# Minibinder variants against a HicA family toxin

The target is a bacterial HicA family toxin from a type II toxin-antitoxin system.

Target sequence: MTKSEKKNQRIRRNPQNIKFSDFVSWLEDNGFTLDRVQGSHYIFVHPRIETPVNAQKKKDGTAKAYQIKQAIKIIDGDL

Starting binder sequence: MDMRDFERALREVIRFYDRHGVLDAAFIERQVRRQYRPEEYAGMSEDEREDARFQLRQTARHIIARDERRRAQ

Predicted structure:
């Protein structure tokens, strides 16, 4: 299993306490690119997904779990 | 959050923009509240509520900008 696949499994199994850098890397693996930074918000876009992903880094260096959960739904097209 | 509820809220915000030319903060807040059952919304932290508003606004901005580019073709 590749590093990318292991990271994807880890994030999807438990989005708690994921490093912000790992969340960003995972977004990039899924075809998202950074579009702009607005305040503390890093806004990622995908050429085929209409919903941008919002990412914020907490003081402890981790991403917000609910933003990761939202990103999973956006990528999966979950209704 | 159900993605169908998000999509409905998104359509309402874009429709409001088409009629009024603005992404109105109060209207966006109302659409976010409608995405959730009352008990679900009551259980959201203010940070989560702010994120929901930000997500809806940014998604609407993205779609509006894309649609304006397509019309300019």
């Amino acid at each position: 299993m590749t590093k990318s696949e292991k990271k994807n499994q880890r994030i999807r199994r438990n989005p708690q306490n994921i490093k912000f850098s790992d969340f960003v890397s995972w977004l990039e693996d899924n075809g998202f690119t950074l579009d702009r930074v607005q305040g503390s918000h890093y806004i990622f876009v995908h050429p085929r997904i209409e919903t941008p992903v919002n990412a914020q880094k907490k003081k402890d260096g981790t991403a917000k779990a609910y933003q990761i959960k939202q990103a999973i739904k956006i990528i999966d097209g979950d209704l | 959050m159900d993605m169908r509820d998000f999509e409905r809220a998104l359509r309402e915000v874009i429709r409001f923009y088409d009629r009024h030319g603005v992404l109105d903060a109060a209207f966006i807040e109302r659409q976010v509240r409608r995405q959730y059952r009352p008990e679900e919304y009551a259980g959201m932290s203010e940070d989560e509520r702010e994120d929901a508003r930000f997500q809806l606004r940014q998604t609407a901005r993205h779609i509006i900008a894309r649609d304006e580019r397509r019309r300019a073709q």

All structures and outcomes described here are computed predictions, plausible but not verified by measurement.

## p.Thr59Asp

With p.Thr59Asp, predicted binding comes out far weaker than for the parent sequence, meaning the best design so far (here, the starting binder). In the parent, Thr59 of binder helix 4 rests against target Thr51 and Pro52. The candidate has no reliable placement on the target, possibly because aspartate puts a charge where little can compensate for it. Thr59 stays.

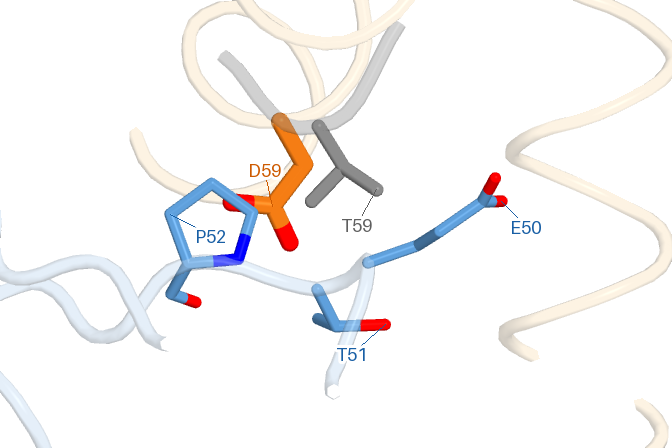
Binder change p.Thr59Asp, with the old side chain in gray, the new one in orange, and target Glu50, Thr51 and Pro52 in blue. In every panel, a dashed line is a polar contact in that particular model; the text counts only contacts that most of the models share.

## p.Asp2Ala

The p.Asp2Ala variant of the binder is predicted to lose affinity. Asp2, in the binder's N-terminal loop, only grazes target Leu79, and the alanine candidate's binding position is uncertain. So faint a contact does not explain the loss. The change is dropped.

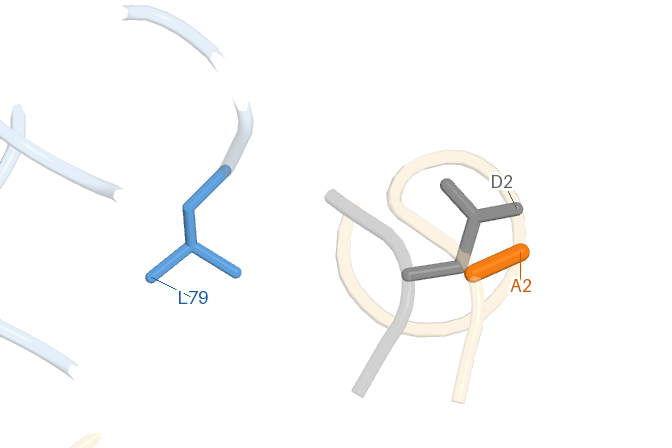
Binder change p.Asp2Ala beside target Leu79.

## p.Gln55Asn

It seems from the prediction that the p.Gln55Asn variant binds less strongly than the parent sequence. Gln55, on binder helix 4, hydrogen-bonds to the backbone of target Pro52. Asparagine keeps the amide but is one methylene shorter, so it may fail to reach, although there is no dependable structure to confirm this. Gln55 is kept.

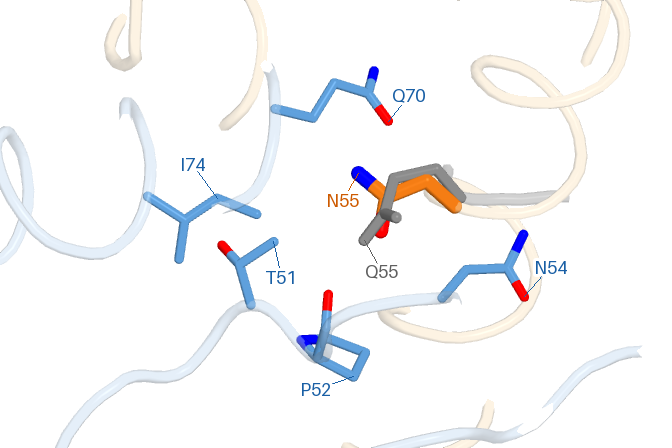
Binder change p.Gln55Asn with target Thr51, Pro52, Asn54, Gln70 and Ile74.

## p.Met1Asp and p.Gln58Trp

The pairing of p.Met1Asp and p.Gln58Trp loses by a wide margin in predicted binding. In the parent sequence, Met1 in the binder's opening loop makes a backbone hydrogen bond with target Lys73. Gln58 on binder helix 4 hydrogen-bonds to target Arg36 and lies against target Ile43.

The candidate cannot be placed with confidence. Tryptophan may be too bulky, or aspartate may suit the N-terminus poorly, but the effects cannot be separated. Neither change is kept.

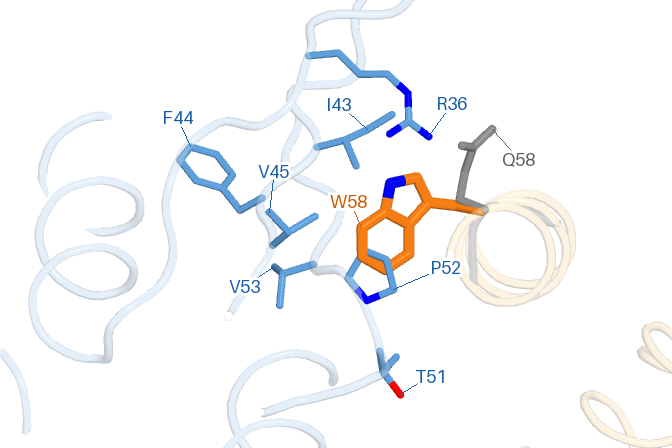
Binder change p.Gln58Trp, overlaid on the parent's pose, with target Arg36, Ile43, Val45 and Pro52 among the residues drawn.

## p.Arg4Phe

The change p.Arg4Phe is predicted to give a worse binder. Arg4, on binder helix 1, leans on target Leu79. An aromatic ring might seem a natural partner for leucine, yet no well-defined complex emerges. Perhaps the position is exposed enough to prefer a flexible, charged side chain. Arg4 remains.

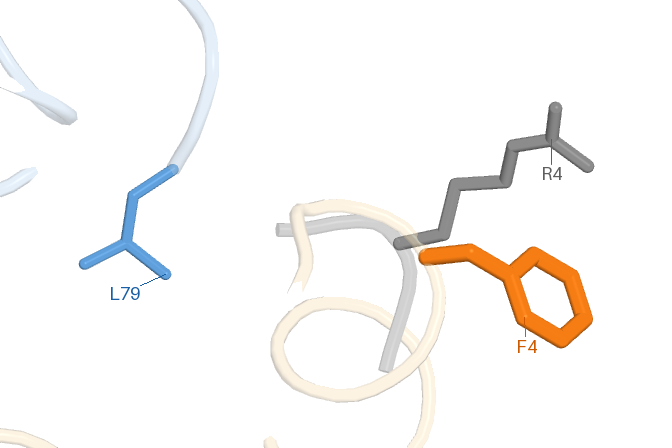
Binder change p.Arg4Phe next to target Leu79.

## p.Asp47Leu and p.Glu48Lys

Carrying p.Asp47Leu and p.Glu48Lys, the binder is expected to attach less firmly. On the parent's helix 4, Asp47 forms a salt bridge with target Lys64, and Glu48 sits against target Tyr66. Leucine cannot form that bridge, and the new lysine adds positive charge near the target's own. Either could contribute, and the candidate's contacts are unresolved. Both changes are set aside.

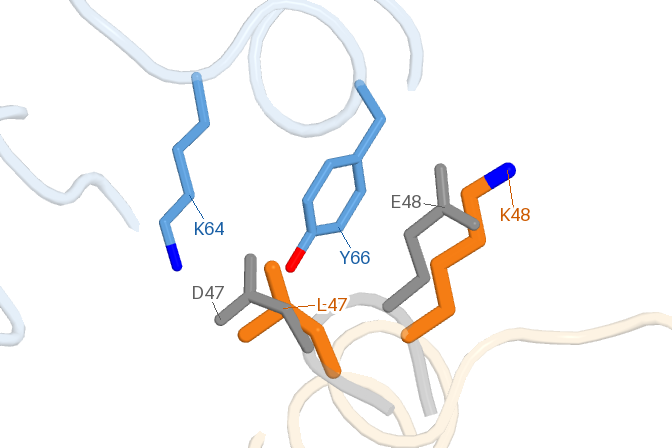
Binder changes p.Asp47Leu and p.Glu48Lys with target Lys64 and Tyr66.

## p.Asp51Leu and p.Thr59Ala

With p.Asp51Leu and p.Thr59Ala, computed binding is far weaker than for the parent sequence. Asp51, on binder helix 4, touches target Tyr66 and hydrogen-bonds to target Gln67, a bond that a leucine side chain cannot make. Alanine at binder position 59 offers less surface to target Thr51 and Pro52. No trustworthy arrangement emerges, and either loss may be responsible. The parent is unchanged.

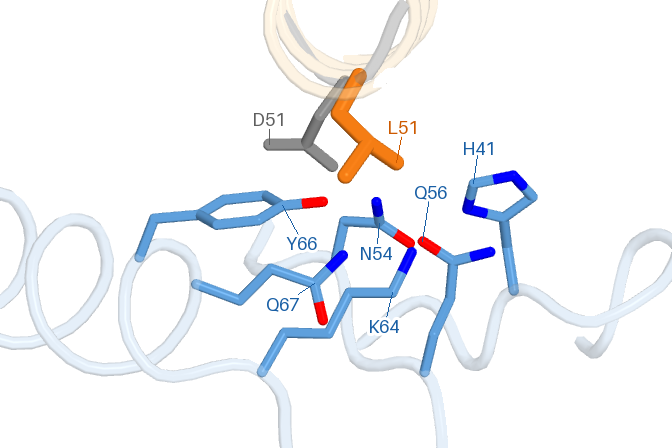
Binder change p.Asp51Leu, overlaid on the parent's pose, with target His41, Asn54, Gln56, Lys64, Tyr66 and Gln67.

## p.Asp47Arg

The p.Asp47Arg variant suffers a large loss of predicted affinity. Arginine replaces the binder carboxylate that pairs with target Lys64 with a longer, positive side chain. Attraction plausibly turns into repulsion, though the candidate's bound geometry is uncertain. Asp47 is retained.

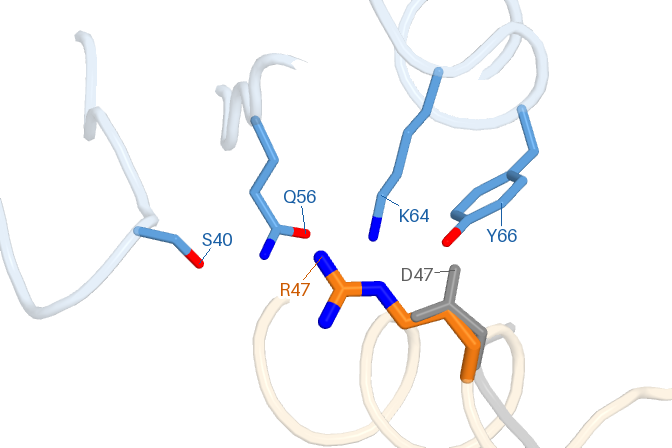
Binder change p.Asp47Arg, overlaid on the parent's pose, with target Ser40, Gln56, Lys64 and Tyr66.

## p.Glu48Met

As modelled, the p.Glu48Met variant seems to bind about as strongly as the parent sequence. Methionine lies against target Tyr66 just as glutamate does, suggesting that this contact needs side-chain surface more than negative charge. Binder Phe6 also picks up a contact with target Leu79, without evident benefit. The parent keeps Glu48.

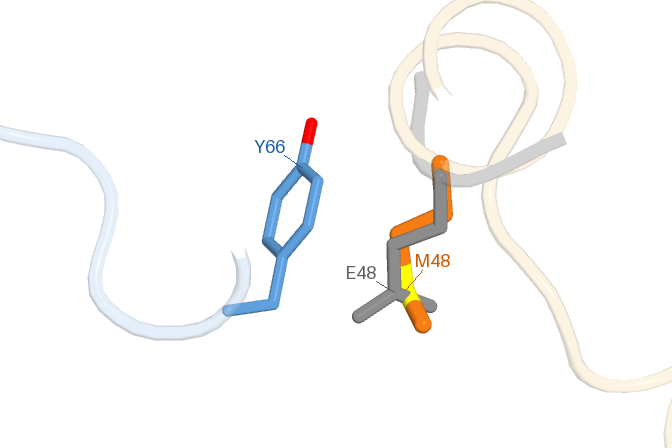
Binder change p.Glu48Met beside target Tyr66.

## p.Asp47Gln

The change p.Asp47Gln counts as a heavy loss for predicted binding. Glutamine is polar but neutral, so it cannot replace the salt bridge to target Lys64, and the candidate finds no convincing position. Together with the leucine and arginine candidates, this suggests that binder position 47 needs its negative charge, and that merely avoiding a positive one is not enough. Asp47 stays.

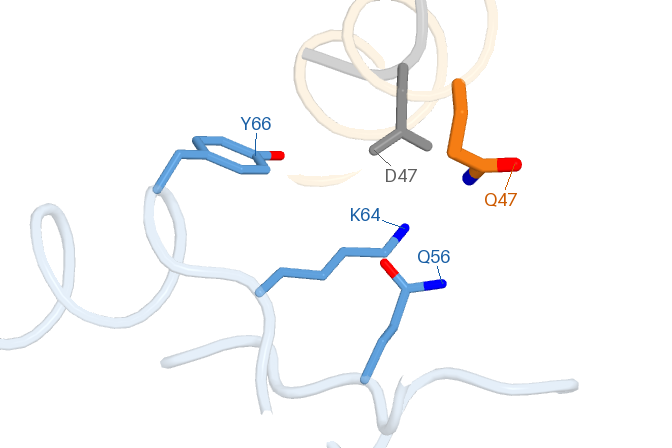
Binder change p.Asp47Gln with target Gln56, Lys64 and Tyr66.

## p.Phe54Asp

For p.Phe54Asp, the prediction is a much worse binder. Phe54, on binder helix 4, sets its ring against target His41, Ile43 and Asn54. Aspartate is small and costly to remove from water, so it probably cannot cover this patch. The resulting complex is too uncertain to interpret, and Phe54 is kept.

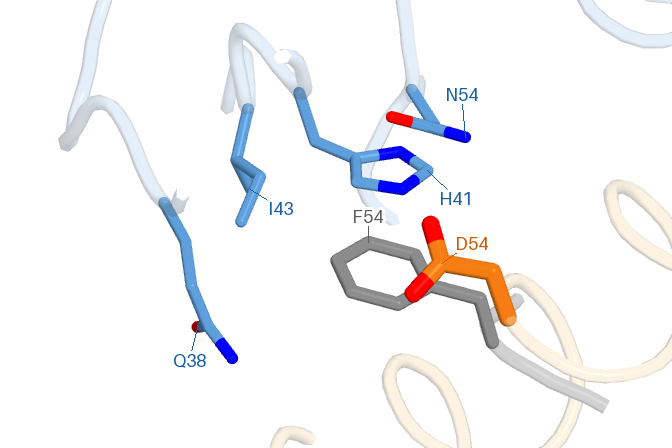
Binder change p.Phe54Asp, overlaid on the parent's pose, with target Gln38, His41, Ile43 and Asn54.

## p.Glu7Arg and p.Glu48Gln

Carrying p.Glu7Arg and p.Glu48Gln, the binder is predicted to attach far more firmly. On binder helix 1, Glu7 only brushes target Leu79, whereas Arg7 hydrogen-bonds to the backbone of target Asp78. Binder Gln48 preserves the contact with target Tyr66.

A positive side chain should suit the target's acidic C-terminal end better than a negative one. However, neither change is tested alone, so the gain belongs to the pair. Both enter the parent sequence.

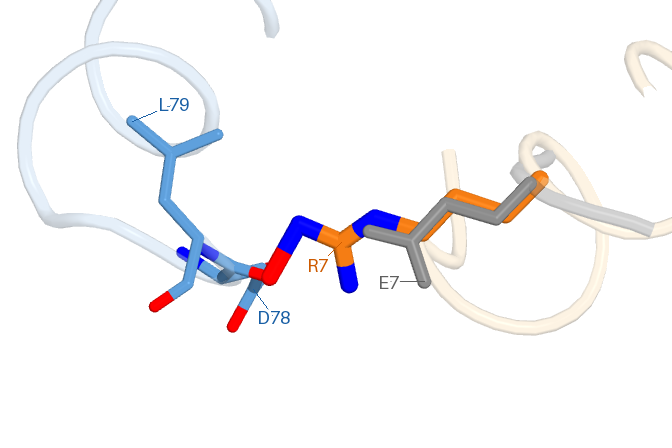
Binder change p.Glu7Arg with target Asp78 and Leu79.

## p.Asp51Leu and p.Phe54Asn

With p.Asp51Leu and p.Phe54Asn, modelled binding falls far below that of the new parent sequence. In that parent, binder Asp51 hydrogen-bonds to target Asn54 and Gln67 and presses against target Tyr66 and Gln67. Binder Phe54 still covers target His41, Ile43 and Asn54.

The candidate, which has no clear binding mode, makes a polar site greasy and an aromatic site small and polar. Either mismatch could account for the result, and neither change is carried forward.

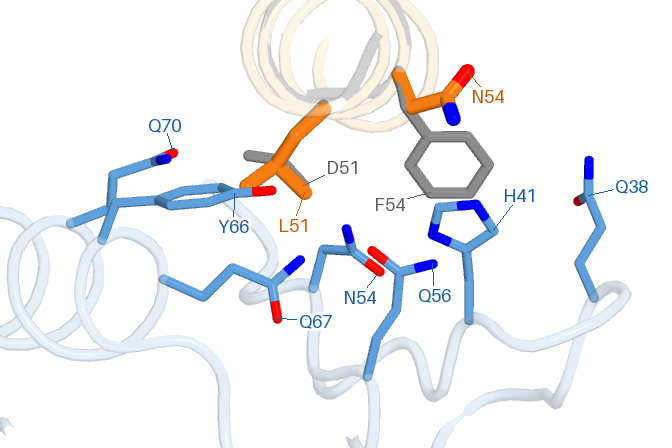
Binder changes p.Asp51Leu and p.Phe54Asn, overlaid on the parent's pose, with target residues including His41, Asn54, Tyr66 and Gln67.

## p.Asp51Asn

The p.Asp51Asn variant gains predicted affinity. Binder Asn51 keeps the hydrogen bonds to target Asn54 and Gln67 and the contact with target Tyr66, although it no longer packs against target Gln67. No new contact explains the gain. A neutral amide may be easier to bury than a carboxylate, and it can both donate and accept hydrogen bonds among the target's amides. Asn51 joins the parent sequence.

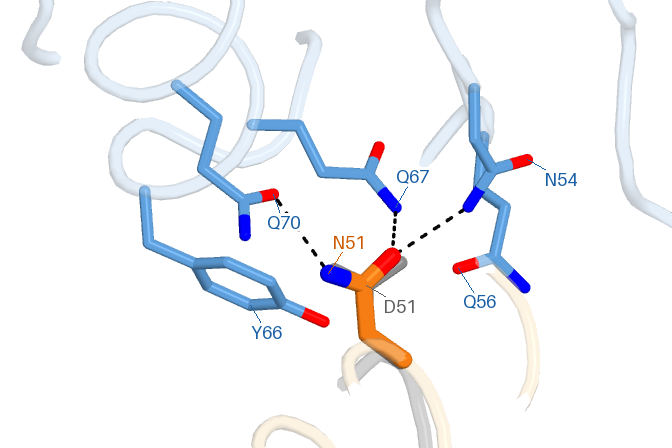
Binder change p.Asp51Asn with target Asn54, Gln56, Tyr66, Gln67 and Gln70.

## p.Asn51Ser

The p.Asn51Ser variant appears, in the prediction, to bind less strongly than the parent sequence. Serine still touches target Tyr66 and hydrogen-bonds to target Gln67, but the bond to target Asn54 is gone. Elsewhere, binder His62 loses contact with target Glu50. Serine is probably too short to link the target's amides as asparagine does, and Asn51 stays.

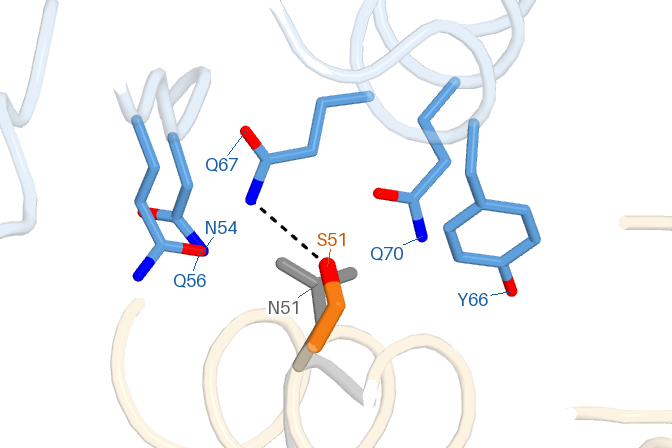
Binder change p.Asn51Ser with target Asn54, Gln56, Tyr66, Gln67 and Gln70.

## p.Arg7Lys and p.Asn51Leu

Together, p.Arg7Lys and p.Asn51Leu rate as a major setback for predicted binding. In the parent sequence, binder Arg7 rests on target Leu79 and hydrogen-bonds to its backbone. Lysine keeps the charge but lacks arginine's broad guanidinium group, while leucine gives up the side-chain hydrogen bonds to target Asn54 and Gln67.

The candidate's placement is unreliable, and both changes are dropped. Every candidate with binder Leu51 fares much worse, but each also carries another change, so the case against leucine is only suggestive.

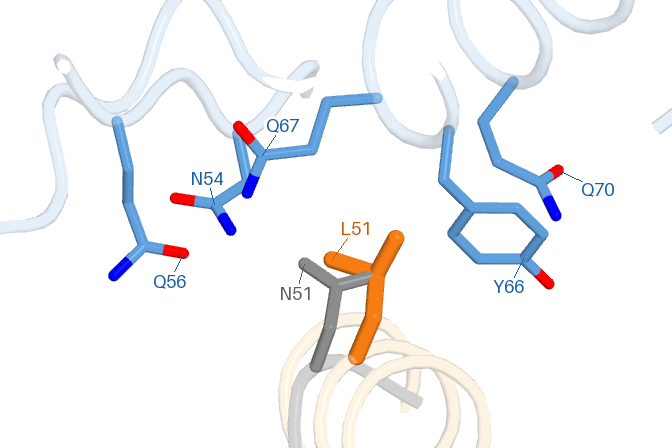
Binder change p.Asn51Leu with target Asn54, Gln56, Tyr66, Gln67 and Gln70.

## p.Gln58Leu

The change p.Gln58Leu yields a much better predicted binder. Binder Leu58 gives up glutamine's hydrogen bond to target Arg36, keeps the contact with target Ile43 and adds one with target Pro52. A medium-sized hydrophobic side chain likely suits this nonpolar surface better than an amide.

Contacts also shift near the binder's N-terminus. Binder Arg7 leaves its packing against target Leu79 and gains a salt bridge with target Asp78 and a hydrogen bond to the backbone of target Gly77. Binder Met1 loses its backbone hydrogen bond with target Lys73, and binder Met3 its contact with target Leu79. These shifts may contribute to the outcome. Leu58 is carried forward.

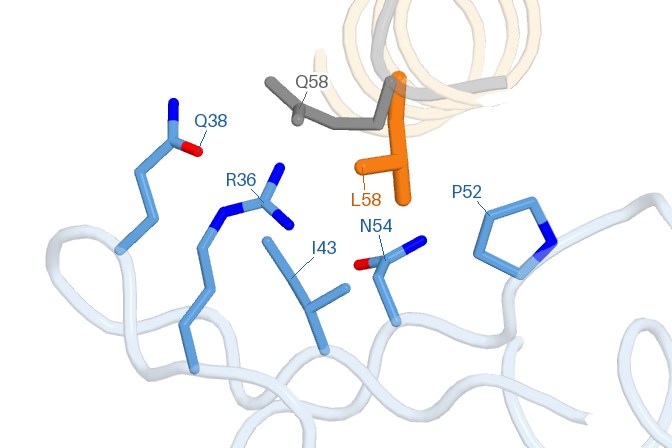
Binder change p.Gln58Leu with target Arg36, Gln38, Ile43, Pro52 and Asn54.

## p.Glu7Arg, p.Glu48Gln, p.Asp51Asn and p.Gln58Leu combined

The best design of the series carries p.Glu7Arg, p.Glu48Gln, p.Asp51Asn and p.Gln58Leu. It is predicted to bind far better than the starting binder, and its interface is modelled with confidence.

Final binder sequence: MDMRDFRRALREVIRFYDRHGVLDAAFIERQVRRQYRPEEYAGMSEDQRENARFQLRLTARHIIARDERRRAQ

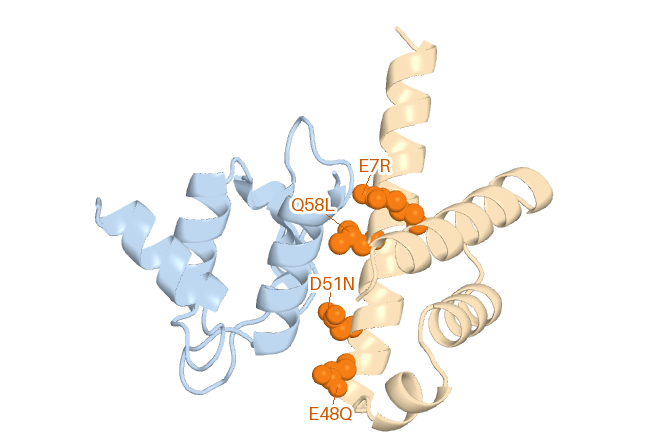
The whole final complex, with the target in pale blue, the binder in pale orange and the side chains that differ from the start as orange spheres.

## What the predictions favor against this target

Binder helix 4 carries most of the interface. At its polar end, the predictions favor aspartate at position 47, facing target Lys64, and asparagine at 51, which in the final complex hydrogen-bonds to target Asn54, Gln67 and Gln70. Binder position 48 is more tolerant, since glutamate, methionine and glutamine all maintain contact with target Tyr66.

Further along, the predictions favor an aromatic ring at binder position 54, against target Gln38, His41 and Asn54, and glutamine's reach at 55, toward the backbone of target Pro52. Binder Leu58 and Thr59 supply uncharged surface around target Ile43, Thr51 and Pro52. On binder helix 1, arginine at position 7 complements target Asp78, though its benefit is seen only together with p.Glu48Gln.

Other contacts are present but untested. Binder Met3 lies against target Lys73, Ile74 and Gly77, binder Phe6 against target Thr51, and binder His62 against target Val45 and Pro52. Binder Ile63 and Arg66 meet target Glu50, the latter through a salt bridge.

In the binder, the predictions argue against removing the negative charge at 47, placing aspartate at 54 or 59, and shortening the side chains at 51 or 55. Alanine at 2 and phenylalanine at 4 are also disfavored, for less clear reasons. Leucine at 51 and tryptophan at 58 warrant caution, although the evidence for both comes only from combined changes.